Nanobody swaps on a helical face of a DUF3015 protein

The surface this binder covers is built from helices, and it mixes greasy patches with polar and charged ones. It belongs to a DUF3015 domain-containing protein from the bacterium Solimonas sp. K1W22B-7, and the binder is a nanobody, a single antibody domain. Every structure and every binding outcome described here came from a structure prediction model; none was measured in a laboratory.

Target sequence: MLLLAYTPLSMACRYTPNSYVETDLQVRQLTVEGMEQRLALLQSGADTGALSRDESTQAKVQAVFNSQGCTAAQHHNYAARNAKLIADWYAAHVEQQRRRDDIAQRFTFFSNQLSQAAR

Starting binder sequence: QVQLVESGGGLVQAGDSLRLSCAASGLTFSNYGMGWFRQAPGREREFVASIKGDGSTTYGTDSVKGRFAISRDNAKNTMYLQMNSLKPEDTAVYYCAASPDPNLNYFFAYWGQGTQVTVSS

A model of the two together, with the target as the first chain:
């Protein structure tokens, strides 16, 4: 019970390349899922109230950052300061590189569709 | 095509101010979160500031927060970085960037070519 019920709450952001990438890919996946939901609502003729469903996505993303004790600013800064280290990490982890590429492809697709739907 | 073009860089003396602009085209600007990054020679790129679609702001360090102010004008499709009390360590190429998530939970997908800011003593 004690070992399973207790998760240390850390308020210090302590990214490693591994924990950064896992956090980043989770956030990207949640974002793309929210974009897909937003597109479906816009294409069905739903009003702007349908876009408020992003609130549940934002809560999920916030929980992912909170699990690492990190803020969005710290996440962005780590990515910017460590771009080479992150690139080298992906080069050594082909499965995660493939996962990132798949998410990026879906992101591009939904971004283009959302731009067209806004017309 | 999404395009981001920075302007307003230059050579200034320590203590001076500069205002950078980032003109965006090919996008619905209010649906994008925007950010400024910088890269000094021989250093890794660094997050400076970001601004959500709703205007809320985030700064990369306390030093920047007290001296720099990010803003956006959605009617002009333009983001700004007001830089005050410039120091030699602010010397860098400054890049604007755009995320298609206005809440900035997604990475910055689009980048400008950058504008040089050089601060001499």
């Amino acid at each position: 019970m004690l070992l399973l019920a207790y998760t240390p709450l850390s308020m210090a952001c302590r990214y490693t390349p591994n924990s950064y990438v896992e956090t980043d890919l989770q956030v990207r996946q949640l974002t793309v899922e929210g974009m897909e939901q937003r597109l479906a609502l816009l294409q069905s003729g739903a009003d702007t109230g349908a876009l408020s469903r992003d609130e549940s996505t934002q809560a999920k993303v916030q929980a992912v950052f909170n699990s690492q004790g990190c803020t969005a600013a710290q996440h962005h800064n780590y990515a910017a300061r460590n771009a080479k280290l992150i690139a080298d990490w992906y080069a050594a982890h082909v499965e995660q590189q493939r996962r990132r590429d798949d998410i990026a492809q879906r992101f591009t697709f939904f971004s283009n569709q959302l731009s067209q739907a806004a017309r | 095509q999404v395009q981001l073009v920075e302007s307003g860089g230059g050579l200034v003396q320590a203590g001076d101010s500069l205002r950078l602009s980032c003109a965006a085209s090919g996008l619905t600007f209010s649906n994008y979160g925007m950010g400024w990054f910088r890269q000094a020679p021989g250093r890794e790129r660094e997050f400076v500031a970001s601004i959500k679609g709703d205007g809320s702001t985030t700064y990369g360090t306390d030093s920047v927060k007290g001296r720099f102010a990010i803003s956006r004008d959605n009617a002009k499709n333009t983001m700004y970085l007001q830089m005050n009390s410039l120091k030699p360590e602010d010397t860098a190429v400054y890049y604007c960037a755009a995320s298609p998530d206005p809440n900035l939970n997604y990475f910055f997908a689009y980048w400008g070519q950058g504008t040089q800011v050089t601060v001499s003593s």

Residues are numbered sequentially along each chain, so the nanobody numbers follow no antibody scheme. On the target, the oily part of the surface includes V27, V32, V61, I103 and F107, with the small A73, A80 and A104. Among them sit the polar T31, Q58, H76 and N77, the acidic D54 and the basic R28 and R81. A binder must fill the oily parts while giving the polar groups suitable partners. The starting design was not placed with confidence by the model, so its contacts could not be read reliably. Each candidate below was built on the running best, which at first was that starting design, and replaced it only if predicted to bind better.

The first candidate carried Y110F, near the end of the binder's CDR3 loop. The Y110F variant's predicted affinity probably sank below the running best, so Y110 stayed. The swap removes a hydroxyl and keeps the aromatic ring. Neither version had a dependable pose, so the model offers no contact that explains the drop.

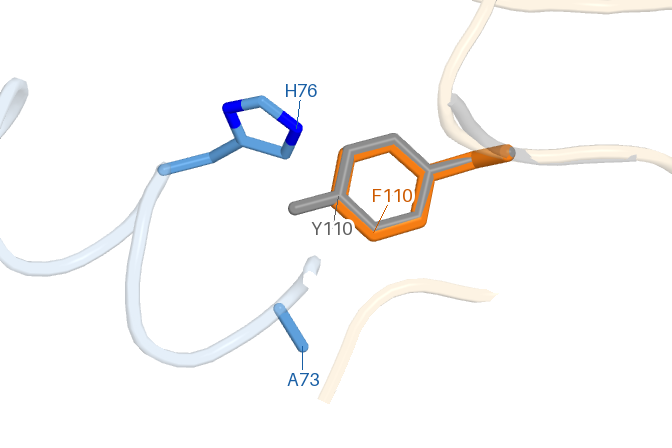
Close-up of Y110F, old side chain gray and new one orange, with target residues A73 and H76 in blue and the old binder laid onto the new pose. In every panel, a dashed line is a polar contact in that particular model; only those that persist from model to model count as bonds in the text.

The next candidate carried P100L, at the start of the same loop. The P100L variant of the binder lost predicted affinity, and P100 was kept. Leucine is oily like proline but lacks its rigid ring, so a looser loop may have played a part. With neither pose trustworthy, that remains a guess.

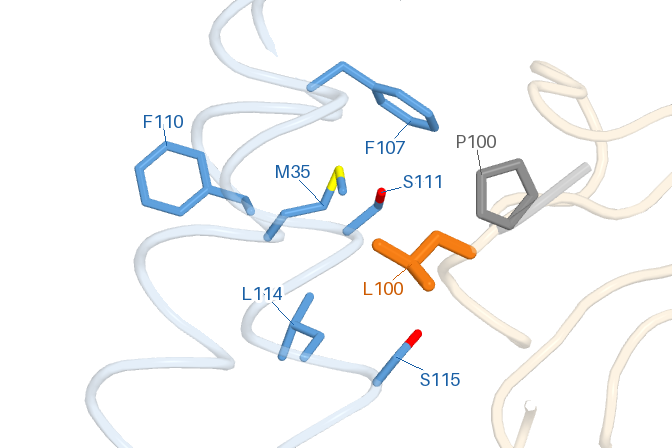
Close-up of P100L, with target residues M35, F107, F110, S111, L114 and S115.

P102T followed, two positions further along CDR3. What happened to predicted binding with P102T was that it went down, and the proline was retained. Threonine is more polar and less rigid than proline. The placement was uncertain before and after, so no interface change can be blamed.

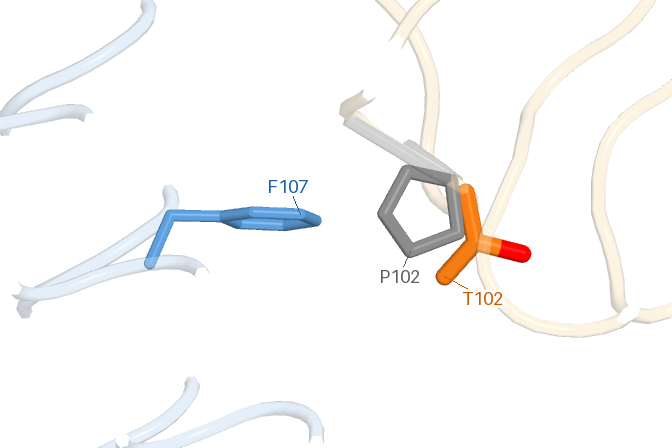
Close-up of P102T, the old binder laid onto the new pose, with target residue F107.

The next candidate carried N105G, in the middle of CDR3. Relative to the running best, predicted binding deteriorated, and N105 stayed. Glycine strips away the whole side chain and frees the backbone, which may cost a loop its shape. The model gave no firm contacts for either residue, so the cause is open.

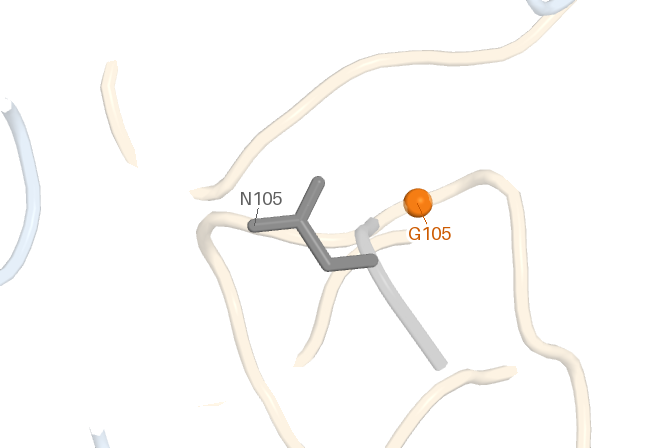
Close-up of N105G, the old binder laid onto the new pose, with no target residue near enough to be drawn.

L104F came next, replacing one oily CDR3 side chain with a bulkier, aromatic one. The L104F variant's predicted affinity probably fell below the running best, and L104 was kept. Extra bulk may have been unwelcome here, but neither pose was reliable enough to show a clash or a lost contact.

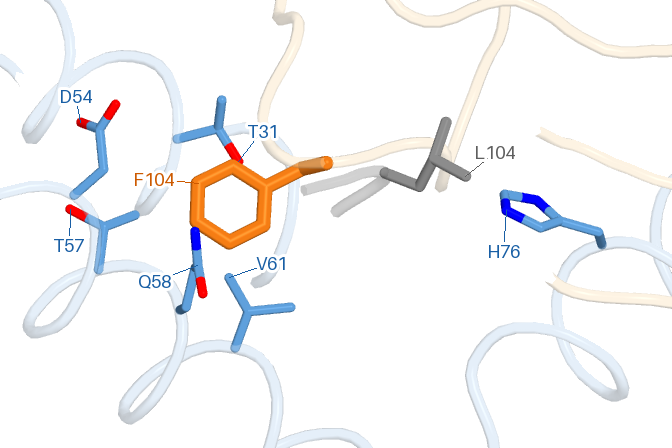
Close-up of L104F, with target residues T31, D54, T57, Q58, V61 and H76.

Another candidate carried A109Y, which puts a large aromatic side chain where CDR3 had a very small one. The A109Y variant of the binder lost predicted affinity, so A109 remained. Size is the obvious difference and may be the problem. Again, no well-defined contact was available on either side of the comparison.

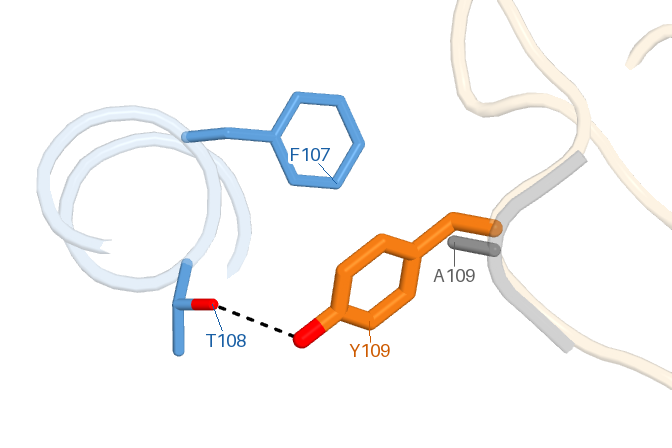
Close-up of A109Y, with target residues F107 and T108.

N105K returned to the middle of CDR3, this time adding length and a positive charge. What happened to predicted binding with N105K was that it went down, and N105 was kept once more. Lysine and glycine differ greatly, yet both were predicted to be worse than asparagine. Without a firm pose, the contacts cannot say why.

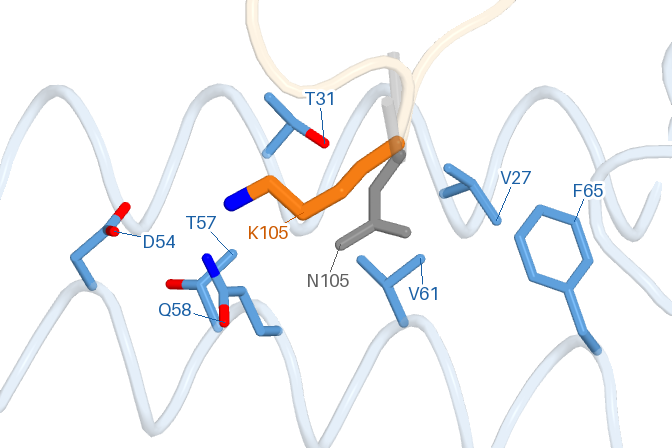
Close-up of N105K, with target residues V27, T31, D54, T57, Q58, V61 and F65.

F107D changed a large, oily CDR3 side chain into a small, acidic one. Relative to the running best, predicted binding improved, and F107D was carried forward. The binder's old F107 had no dependable contacts, whereas D107 was modelled with a hydrogen bond to the target's H76. An acidic group probably suits this polar spot better than a greasy ring does.

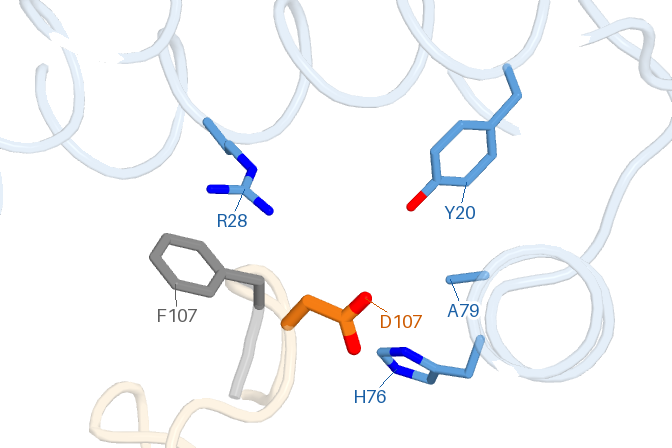
Close-up of F107D, with target residues Y20, R28, H76 and A79.

On this new running best, N103I swapped a polar CDR3 side chain for an oily one. The N103I variant's predicted affinity probably dropped far below the running best, and N103 stayed. Asparagine had been resting against the target's Q58, but the isoleucine version no longer had a confident placement. Losing a polar side chain beside a polar neighbor may be the reason.

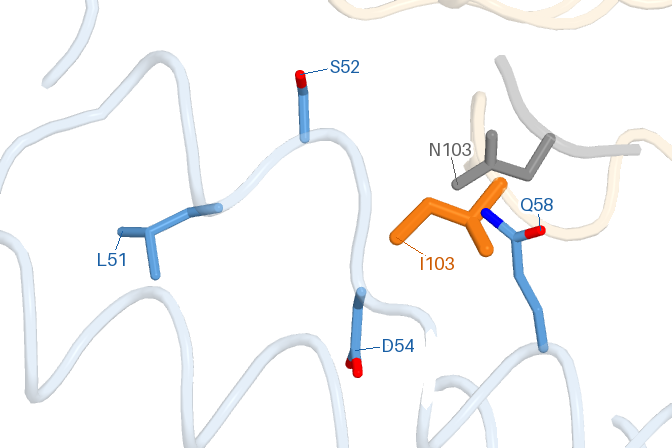
Close-up of N103I, with target residues L51, S52, D54 and Q58.

N103G tested the same position with no side chain at all. The N103G variant of the binder lost a great deal of predicted affinity, and N103 was retained. Its contact with the target's Q58 went, as did confidence in the pose. Isoleucine and glycine share one thing, the absence of asparagine's polar amide, so that group probably matters here.

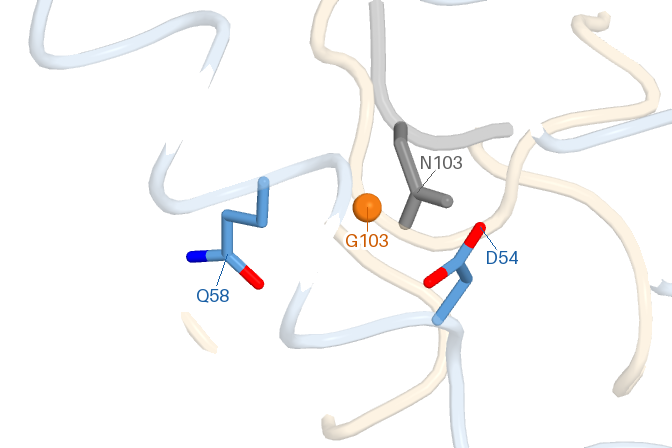
Close-up of N103G, with target residues D54 and Q58.

Y59S moved to CDR2, trading a large aromatic side chain for a small polar one. What happened to predicted binding with Y59S was that it stayed about where it was, so the running best did not change. Y59 made only slight contact with the target's A73, and S59 did the same. Two nearby contacts disappeared, F47 against H76 and T58 against A73, without a clear predicted cost.

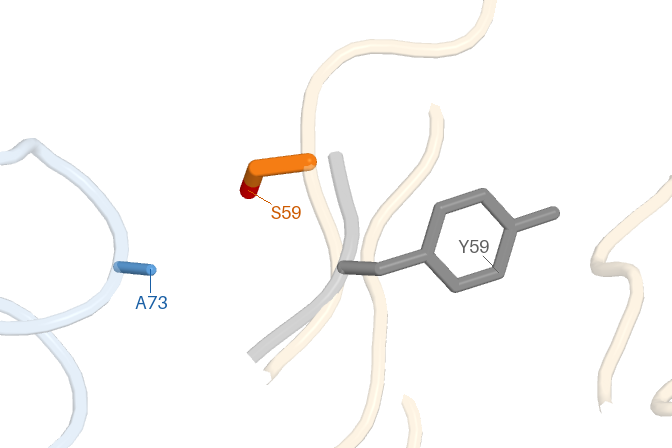
Close-up of Y59S, the old binder laid onto the new pose, with target residue A73.

Y59F kept the ring at that position and removed only its hydroxyl. Relative to the running best, predicted binding persisted roughly unchanged, and Y59 stayed. The phenylalanine, like the tyrosine, only grazed the target's A73. A residue at the fringe of the interface probably has little to gain or lose from such a swap.

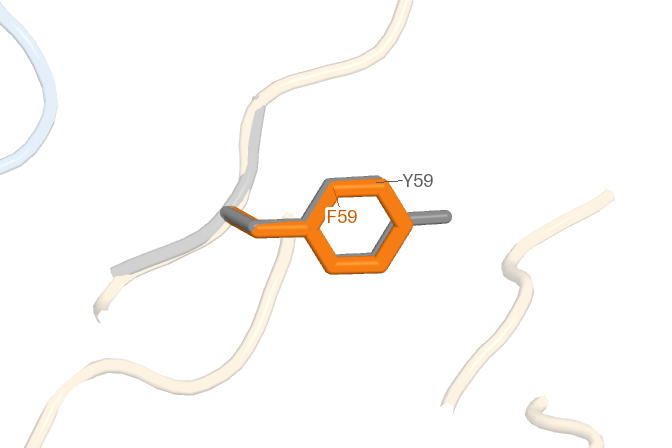
Close-up of Y59F, with no target residue near enough to be drawn.

P100I brought an oily, branched side chain to the start of CDR3. The P100I variant's predicted affinity probably stayed about level with the running best, which was left as it was. Both proline and isoleucine lay against the target's F107. An oily side chain of either shape seems able to cover that ring.

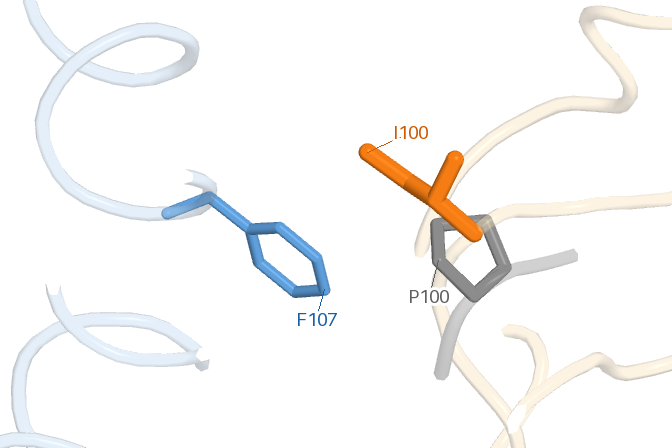
Close-up of P100I, with target residue F107.

D101S replaced an acidic CDR3 side chain with a smaller, uncharged one. The D101S variant of the binder lost a great deal of predicted affinity, and D101 was kept. The aspartate had rested against the target's F107, and with serine the pose was no longer dependable. Loss of charge or of size could be responsible, and this single swap cannot separate them.

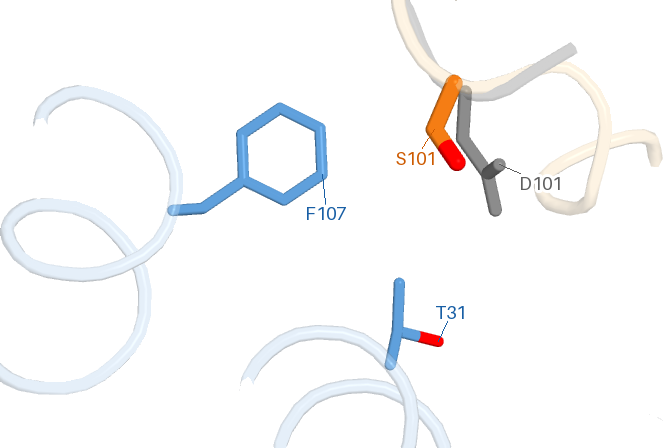
Close-up of D101S, the variant laid onto the earlier design's pose, with target residues T31 and F107.

F108P exchanged an aromatic CDR3 side chain for a compact, rigid one. What happened to predicted binding with F108P was that it went down sharply, so F108 stayed. The phenylalanine had been in contact with the target's H76, and no reliable contact remained with proline. Losing the aromatic ring beside that histidine is a likely cause.

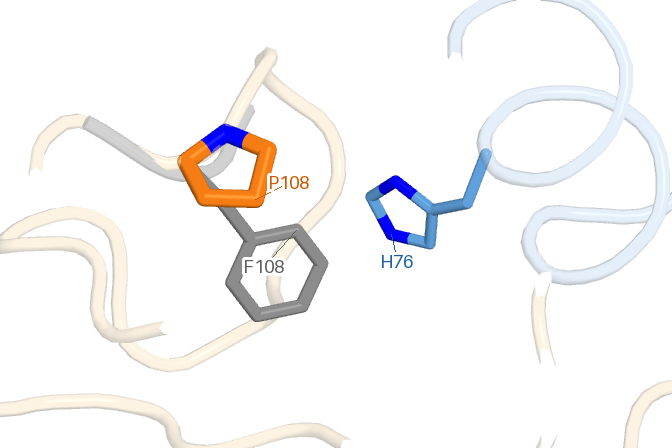
Close-up of F108P, the variant laid onto the earlier design's pose, with target residue H76.

N105M put a longer, oily side chain in the middle of CDR3. Relative to the running best, predicted binding deteriorated badly, and N105 was kept. The asparagine had been nestled against the target's V27, T31 and V61, while methionine left no confident pose. An oily residue might have been expected to suit two valines, so the contacts do not explain this result.

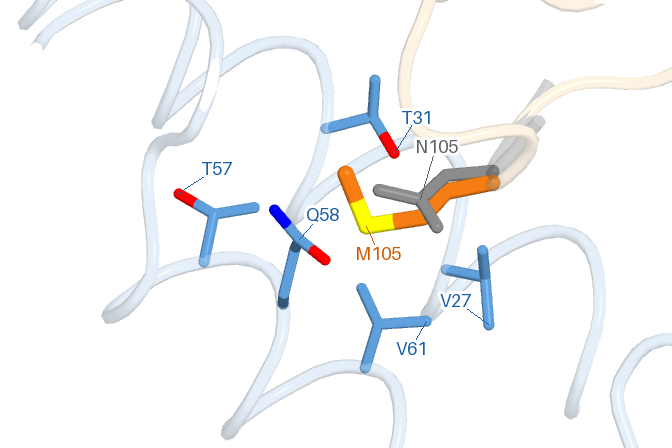
Close-up of N105M, with target residues V27, T31, T57, Q58 and V61.

F108W replaced one CDR3 aromatic with a larger one that can also form hydrogen bonds. The F108W variant's predicted affinity probably rose above the running best, and the swap was carried forward. W108 kept the contact with the target's H76 and added a hydrogen bond to it. Elsewhere, the side chain of Y106 gained a hydrogen bond to the backbone of the target's A104, while the backbone hydrogen bond from L104 to H76 and the contact between N105 and T31 were lost. The stronger hold on H76 probably outweighed those losses.

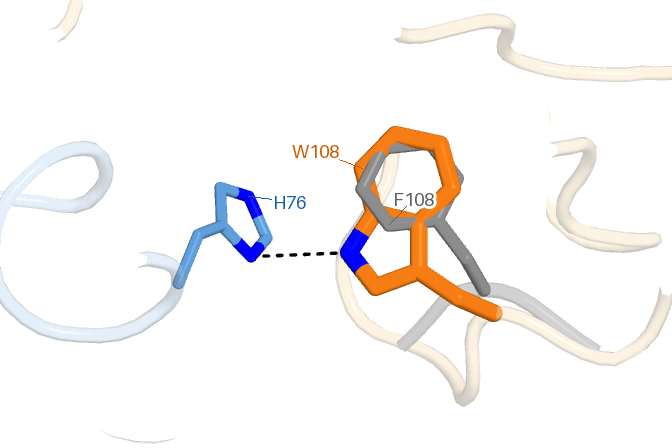
Close-up of F108W, with target residue H76.

Y106F, made on the binder that now held D107 and W108, removed a hydroxyl from another CDR3 aromatic. The Y106F variant of the binder gained a great deal of predicted affinity, and the swap was carried forward. Y106 had touched the target's R28 and F107 and hydrogen-bonded to the backbone of A104. F106 gave up that bond, kept both contacts and added T31, V32 and I103. In such oily surroundings, a ring without a polar group is probably the better fit.

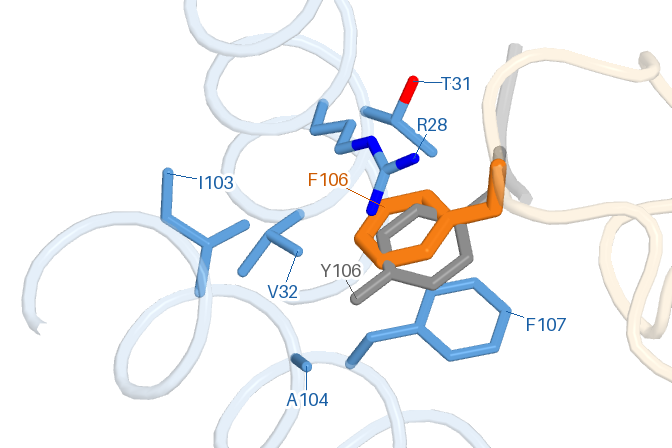
Close-up of Y106F, with target residues R28, T31, V32, I103, A104 and F107.

The overall best design was therefore the starting nanobody with F107D/F108W/Y106F, predicted to bind far better than the start and now placed with confidence.

Final binder sequence: QVQLVESGGGLVQAGDSLRLSCAASGLTFSNYGMGWFRQAPGREREFVASIKGDGSTTYGTDSVKGRFAISRDNAKNTMYLQMNSLKPEDTAVYYCAASPDPNLNFDWAYWGQGTQVTVSS

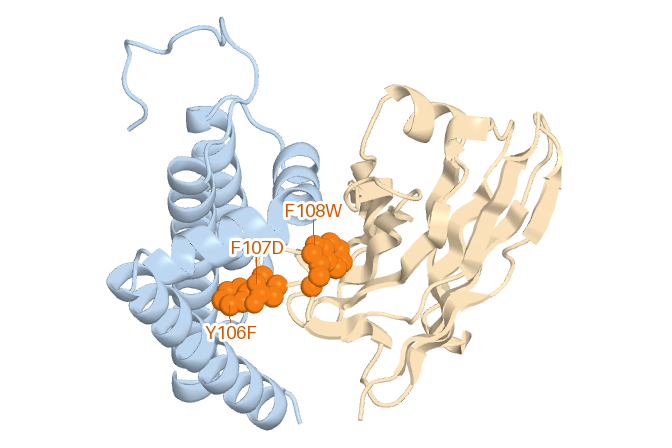
The whole final complex, target in pale blue and binder in pale orange, with the side chains that differ from the start shown as orange spheres.

In this model, CDR3 carries most of the interface. The predictions favor an aromatic residue without a hydroxyl at 106, where F106 meets the target's R28, T31, V32, I103 and F107. At 108 they favor a large aromatic, with tryptophan ahead of phenylalanine and proline far behind, to engage H76. At 107 they favor aspartate over phenylalanine; in the final complex D107 forms a salt bridge with R28.

The polar positions deserve equal care. N103, which hydrogen-bonds to D54 and rests on Q58 in the final model, is best left as asparagine, since both the oily and the bare replacement did far worse. N105 is also best kept: glycine, lysine and methionine were all predicted to be worse, though no single property explains why. D101 lies against the target's F107 and did not tolerate serine.

Other positions give weaker lessons. P100 covers the target's F107, and isoleucine did about as well there, but leucine was predicted to be worse when tried on the starting design, so not every oily residue is a safe choice. Position 59 tolerated both swaps and offers little leverage. The changes at P102, L104, A109 and Y110 were all unfavorable, but they were judged on a start without a confident pose, so their reasons stay unknown.

The framework helps too. F37 and R45 lie against A80, and F47 covers A73, H76 and N77. E44 touches the basic R81, whereas R43 brings a like charge close to it, a possible weakness that was never tested. Overall, the predictions favor oily aromatics over the greasy patch, an acid near R28 and asparagine facing D54 and Q58, and they advise against stripping or greasing those polar contacts.